Side-chain substitutions in a minibinder against a Blattodea interleukin-1

The target is an interleukin-1 from Blattodea, possibly a single domain of the protein: MFPSVKNPERITARLKNLEQQVYVCVTTDDVGKNKLGTKTRNLDLLSDPELEFTLYFFTSAEANNTKMVLPVHESTKCCLSMSPEKNLELTTLREGDSSSNEVDTLEDPNKITQADSRFFYVKSSGTNIALEAMNGTDANYYLAVSEKNQVVIEESTDSNYPENILFSLDTFQ

The starting design is a 74-residue minibinder: MKLRLVRQEGNVVSYELNGRRFVQEYPDTERGREFAEAFARFLEELSLESDSLSDSEIPELIIDYLLEQARAAQ

Predicted complex (target, then binder):
């Protein structure tokens, strides 16, 4: 039991893939369907809501300072989730049984389980991070960008994280 | 594990960790250059302590610093 967990720290960030140099984005089509993709950043724009995530970080001091993150696409409230088939899907940050309380329940570490596939372990590689999917039964599956610029799940056992599973957090401007 | 500041060029900081090169870039503004200077100082101080740290602690301290810097900027 880990009853002493702090409030999750939050930052707004854009997720830039190290190998492909593109950003993870979510777009919404004319009928309201959200779609995961990648695009380059237009620096002439003050902001691009398609690229903006709120990252909710959790650290358990009682579990050797294991760092976890819930990435939430801010404008659509979509989360990234790994399916049992190792496909990457978009899910919504559900309003649970009470409307705005989803964030409050994220502050309770007893609500974060290895089976909640929206969460990722944060693995550090210098200024970059790898995001290992938490699903309770599988290890070594990471958020990645493919050679075709698709956001995918990639298996890797390499302790020197390959660049296709590394992201820089673009947090300024 | 060896951490070394390679260079700060204005808003860009380059360093090496275990033979692998990393780059942190900030906005090309006065504020971004101040963040870069602060990060470079952090890396120099961390490098001095690196012999007493395990291989996994250095990358964690670096990302923790960067996350705090980002939070402070927002």
């Amino acid at each position: 039991m880990f009853p002493s967990v702090k409030n999750p720290e939050r930052i707004t960030a854009r997720l830039k893939n190290l190998e492909q140099q593109v950003y993870v984005c979510v777009t919404t089509d004319d009928v309201g369907k959200n779609k995961l993709g990648t695009k380059t950043r237009n620096l002439d724009l003050l902001s691009d809501p398609e690229l903006e995530f709120t990252l909710y970080f959790f650290t358990s001091a009682e579990a050797n300072n294991t760092k976890m993150v819930l990435p939430v696409h801010e404008s659509t409230k979509c989360c990234l989730s790994m399916s049992p088939e190792k496909n990457l899907e978009l899910t919504t940050l559900r309003e649970g049984d009470s409307s705005s309380n989803e964030v409050d329940t994220l502050e309770d570490p007893n609500k974060i389980t290895q089976a909640d596939s929206r969460f990722f372990y944060v693995k550090s590689s210098g200024t970059n991070i790898a995001l290992e999917a938490m699903n309770g039964t599988d290890a070594n599956y990471y958020l990645a960008v493919s050679e075709k610029n698709q956001v995918v799940i990639e298996e890797s056992t390499d302790s020197n994280y390959p660049e296709n599973i590394l992201f820089s957090l673009d947090t300024f401007q | 594990m060896k951490l070394r500041l390679v260079r700060q060029e204005g808003n860009v900081v380059s360093y090496e960790l275990n033979g692998r090169r990393f780059v942190q870039e900030y906005p090309d503004t006065e504020r971004g250059r101040e963040f870069a200077e602060a990060f470079a100082r952090f890396l120099e101080e961390l490098s001095l302590e690196s012999d007493s740290l395990s291989d996994s602690e250095i990358p964690e301290l670096i990302i923790d610093y960067l996350l705090e810097q980002a939070r402070a900027a927002q």

The site combines target strand residues (E9 to T12, F57, K67, S124, S125, N128, I129 and L169) with loop residues, including G126, T127, T171 and F172. At one end, the binder's Y15, F22, F39, P59, I63 and L66 gather around the target's S124 to T127 stretch. At the other, the binder's Y26, P27, F35 and A73 lie against the target's F172. The binder's second helix runs between these patches.

None of these binders has been made or assayed, so all structures and outcomes here are computed. Each trial makes one substitution in the baseline, meaning the best design so far.

Trial 1 is Q74E, which ranks lower than the starting design. Q74 is the binder's last residue, just past the second helix. It packs against the target's I11 and T12 and hydrogen bonds to the backbone of both T12 and T171. Glutamate keeps the I11 contact and the bond to T12, but loses the T12 packing and the bond to T171. The two side chains have nearly the same shape, so the likely problem is that a carboxylate cannot donate hydrogen bonds as an amide can.

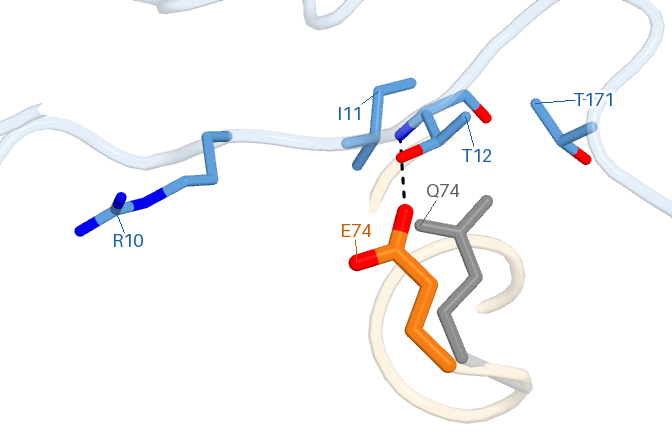
Q74E beside the target's R10, I11, T12 and T171, with the old side chain in gray, the new one in orange and target residues in blue. Throughout, dashed lines are the polar contacts of just the one model drawn; the description keeps to bonds found in a majority of the models.

Trial 2, Q74Y, underperforms badly in silico. The variant cannot be placed on the target with confidence, so there are no new contacts to interpret. A rigid aromatic ring is probably a poor stand-in for a flexible amide that links two parts of the target backbone.

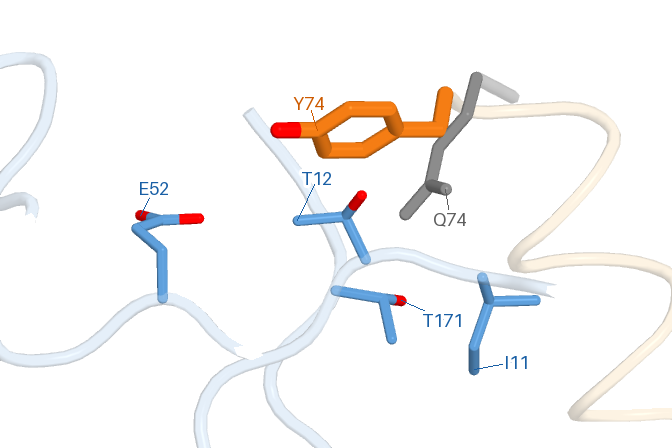
Q74Y with the target's I11, T12, E52 and T171.

Trial 3 puts a small polar residue there, Q74S, and it comes out far behind in the prediction. Again no reliable binding pose emerges. Serine can hydrogen bond, but it is presumably too short to bridge the target's T12 and T171. The baseline keeps Q74.

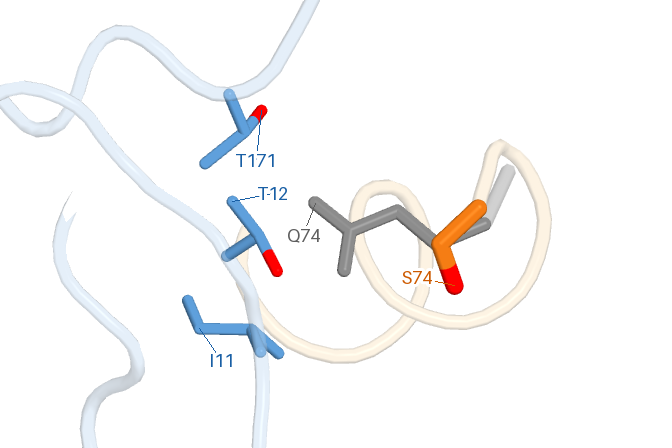
Q74S with the target's I11, T12 and T171.

In trial 4, Y26R, the modelled interface deteriorates. Y26 sits in a binder loop and rests on the target's F172. Arginine instead hydrogen bonds to T171 and touches Q173, while the binder's F35 and A73 also come away from F172. New polar contacts appear elsewhere, from binder Q24 to target T127 and from binder R71 to target E9. They apparently do not make up for breaking the hydrophobic cluster around F172.

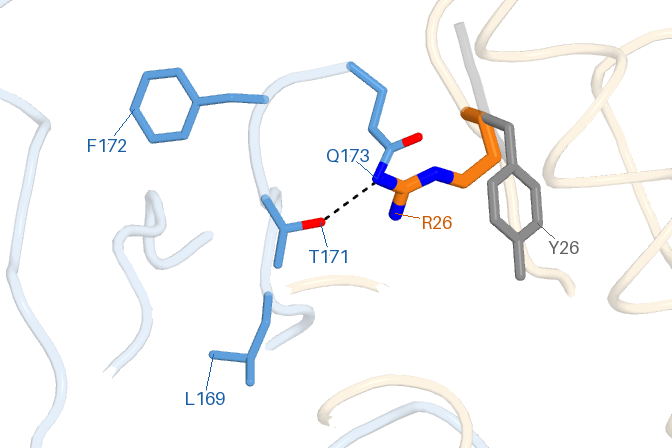
Y26R with the target's L169, T171, F172 and Q173.

Trial 5, E68D, leaves the ranking about where it was. E68, on the binder's second helix, has no consistent contact with the target. Aspartate puts a negative charge near the target's E9, while the binder's R71 gains packing and a salt bridge with that same glutamate. The repulsion and attraction may offset each other, and the starting design remains the baseline.

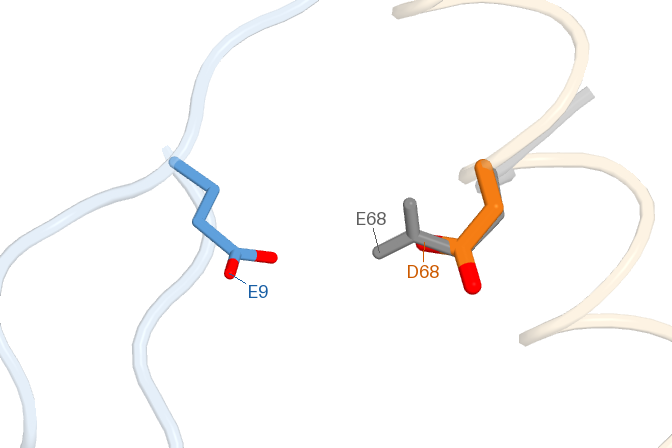
E68D with the target's E9.

Trial 6 is Q24K, and it ranks higher. On the binder's third strand, Q24 only grazes the target's T127. The longer lysine hydrogen bonds to the backbone of the target's L169, a plausible gain because its amino group is a good donor for a backbone carbonyl. The binder's R71 also settles against the target's E9, so the benefit may not be purely local. K24 joins the baseline.

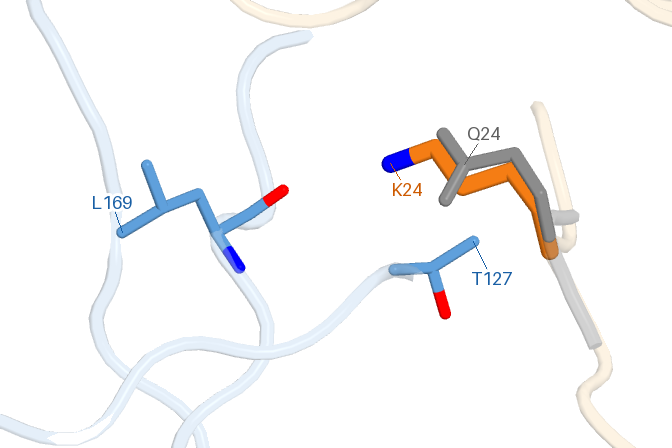
Q24K with the target's T127 and L169.

Trial 7, R71G, is predicted to be harmful. In the current baseline, R71 on the second helix packs against the target's E9 and I11 and forms a salt bridge with E9. Glycine gives this up and just brushes P8 and I11. The binder's L46 and E49 pick up contacts at the target's N-terminus, but evidently not enough to compensate. Glycine may also loosen the end of the helix.

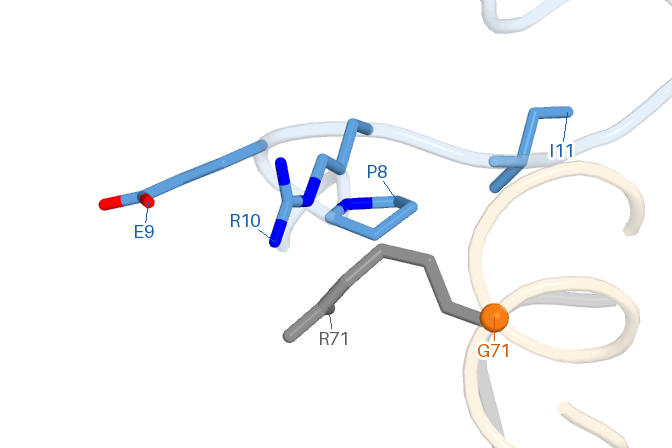
R71G with the target's P8, E9, R10 and I11.

Trial 8, D64N, makes no real difference in silico. D64, on the second helix, forms a salt bridge with the target's K67, and asparagine replaces that with a hydrogen bond to the same lysine. A neutral acceptor seems to serve about as well as a charge here. The baseline retains D64.

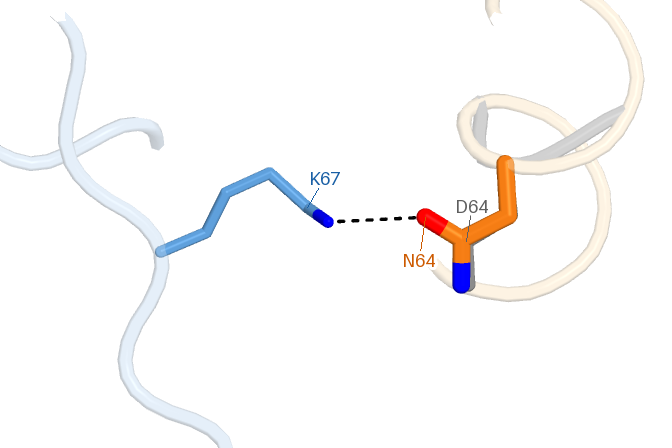
D64N with the target's K67.

With I63M, trial 9 ranks about level with the baseline. The binder's I63, also on the second helix, packs against the target's S124, T127 and I129. Methionine keeps S124 and I129 but lets go of T127, and the bond from binder K24 to target L169 disappears too. The contacts do not explain why these losses cost so little. I63 stays.

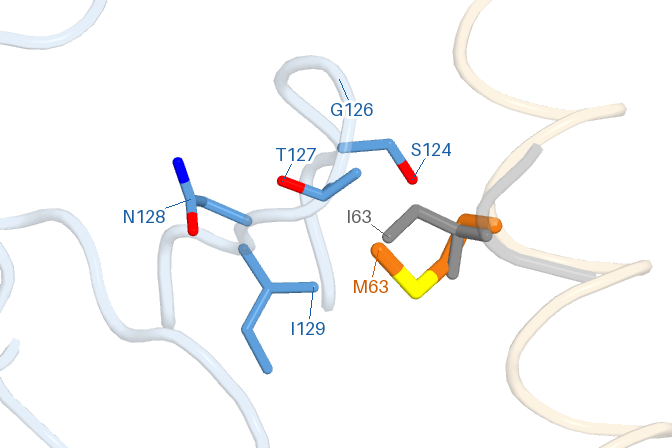
I63M with the target's S124, G126, T127, N128 and I129.

Trial 10, R71K, is predicted to be harmless, though it brings no gain. Lysine reproduces arginine's packing on the target's E9 and I11 and its salt bridge with E9. Taken with the glycine result, this suggests that a long, positively charged side chain matters more than arginine specifically. R71 is kept.

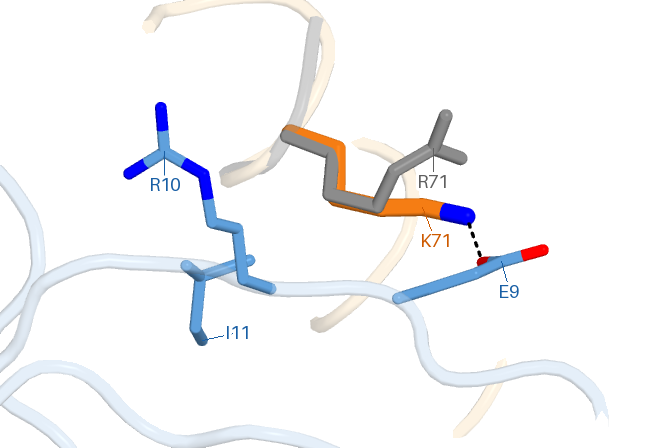
R71K with the target's E9, R10 and I11.

Trial 11, L67S, ranks far lower. The binder's L67 projects from the second helix onto the target's F57 and K67, and with serine there the complex can no longer be modelled with confidence. Leucine probably acts as a hydrophobic anchor, covering a surface that a small hydroxyl side chain would leave poorly filled.

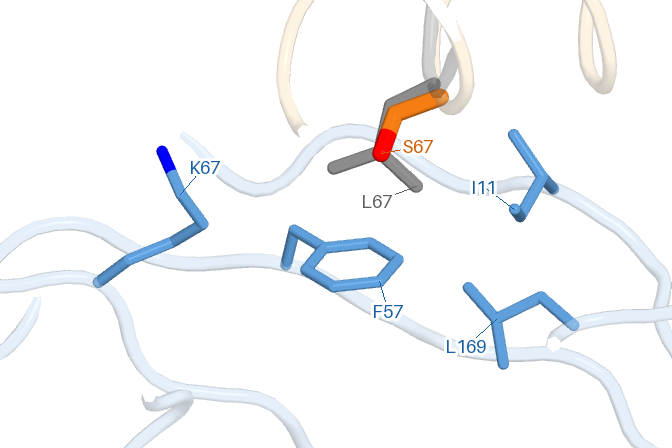
L67S, laid onto the earlier design's pose, with the target's I11, F57, K67 and L169.

Trial 12 is Y15F, which comes out far ahead in the prediction. Y15, on the binder's second strand, packs against the target's G126 and T127 and hydrogen bonds to the T127 backbone. Phenylalanine keeps the packing and drops the bond. Elsewhere, binder I63 gains a contact with target N128, and binder Q74 loses its contact with target I11. These small shifts do not readily account for so large a gain. One possibility is that the hydroxyl costs more to bury than its bond repays, and the plain ring lets the target loop seat better. F15 is carried forward with K24.

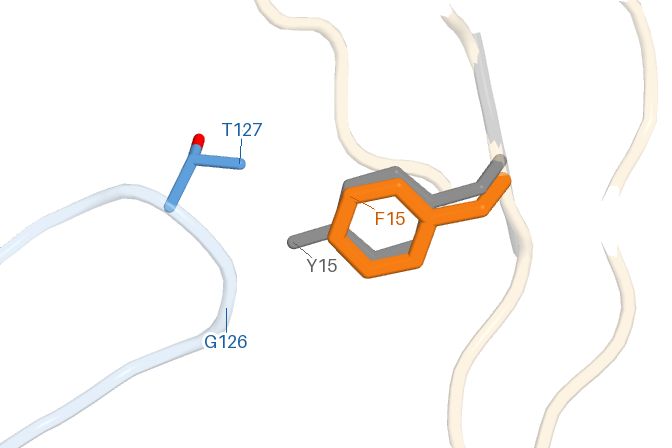
Y15F with the target's G126 and T127.

Trial 13 repeats I63M on this baseline, and it underperforms in silico. Both isoleucine and methionine touch the target's S124, T127, N128 and I129, so the contacts offer no explanation. Perhaps the compact, branched isoleucine matters more once F15 lies against the same loop. A substitution that is neutral in one background need not be neutral in another.

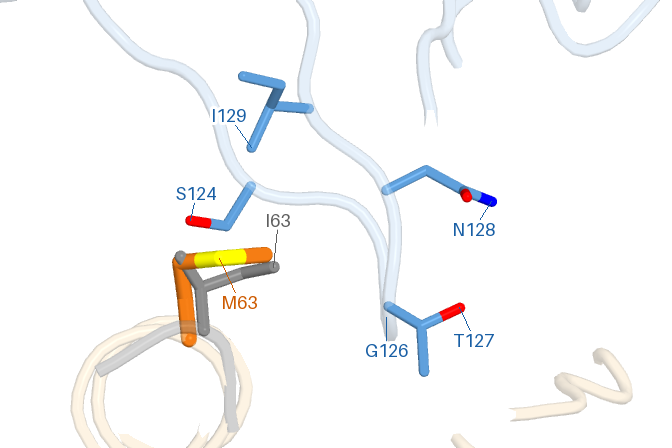
I63M in the F15 background, with the target's S124, G126, T127, N128 and I129.

In trial 14, Y26F, the modelled interface neither improves nor deteriorates appreciably. Phenylalanine rests on the target's F172 just as tyrosine does. Alongside Y26R, this points to the ring as the useful part, with the hydroxyl dispensable. The baseline keeps Y26.

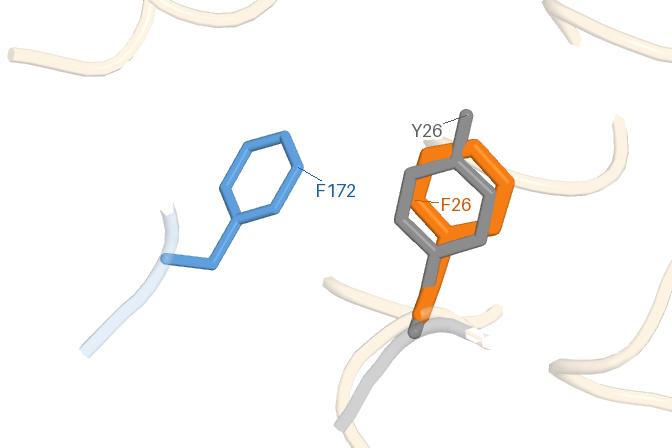
Y26F with the target's F172.

Trial 15, Q74K, is predicted to be very harmful. The binder's Q74 still packs on the target's T12 and bonds to the backbone at T12 and T171. Lysine loses all of this and brings a positive charge close to the target's R10. Repulsion probably adds to the cost, but the common thread among the replacements at this position seems to be the loss of an amide with the right reach.

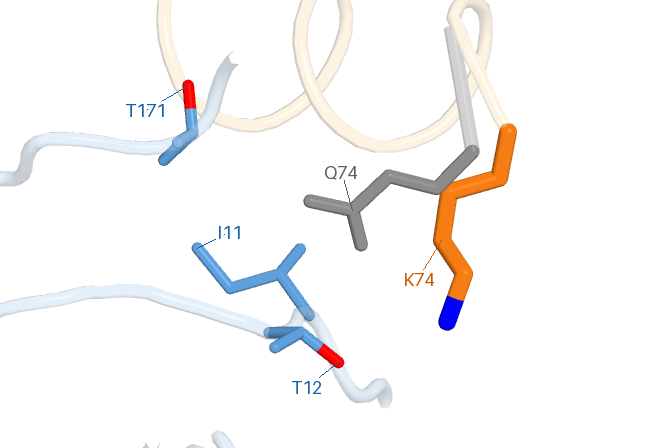
Q74K with the target's I11, T12 and T171.

Trial 16, P59S, outperforms the baseline in silico. P59, early in the binder's second helix, touches only the target's S124. Serine keeps that contact, adds S125 and hydrogen bonds to the backbone of G126. Proline has no hydrogen bond donor, so a small polar residue is plausibly a better match for this exposed target backbone. S59 is kept.

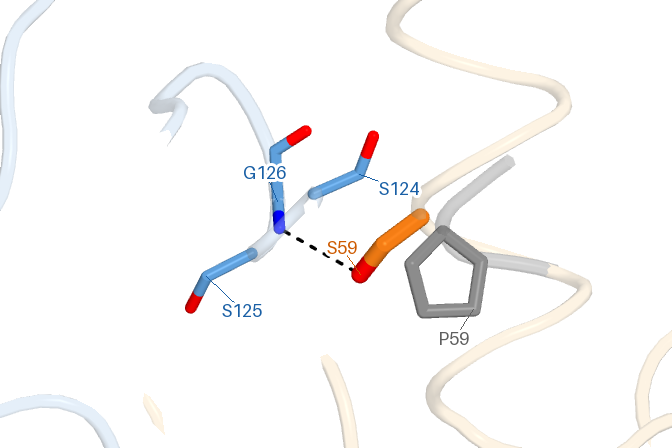
P59S with the target's S124, S125 and G126.

The best design overall carries Y15F, Q24K and P59S. It ranks far higher than the start, and its interface is predicted with confidence: MKLRLVRQEGNVVSFELNGRRFVKEYPDTERGREFAEAFARFLEELSLESDSLSDSEISELIIDYLLEQARAAQ

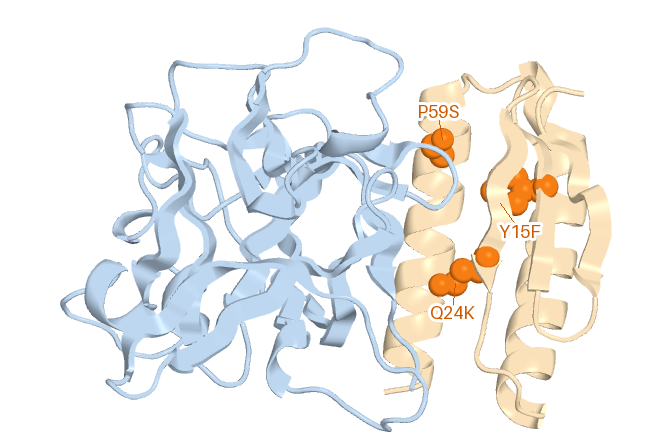
The final complex, with the target in pale blue, the binder in pale orange and the side chains that differ from the start as orange spheres.

Around the target's S124 to I129 stretch, the predictions favor close nonpolar packing: phenylalanine rather than tyrosine at binder position 15 and isoleucine at 63, with a small hydrogen bond donor at 59 for the G126 backbone. The binder's F22, F39, I62 and L66 also line this patch, though they were not varied. The target's F172 appears to want an aromatic ring at binder position 26, and its F57 a hydrophobic residue such as leucine at 67.

Among the polar positions, the predictions favor glutamine at binder position 74 for the target's T12 and T171 backbone, and arginine or lysine at 71 for its E9. Aspartate and asparagine at 64 suit the target's K67 about equally. Lysine is preferred to glutamine at 24, although its bond to the target's L169 is absent from the final model, leaving the reason uncertain. The changes predicted to be most worth avoiding are replacing Q74 with a charged, bulky or short residue and making position 67 small and polar, followed by removing the ring at 26 or the side chain at 71.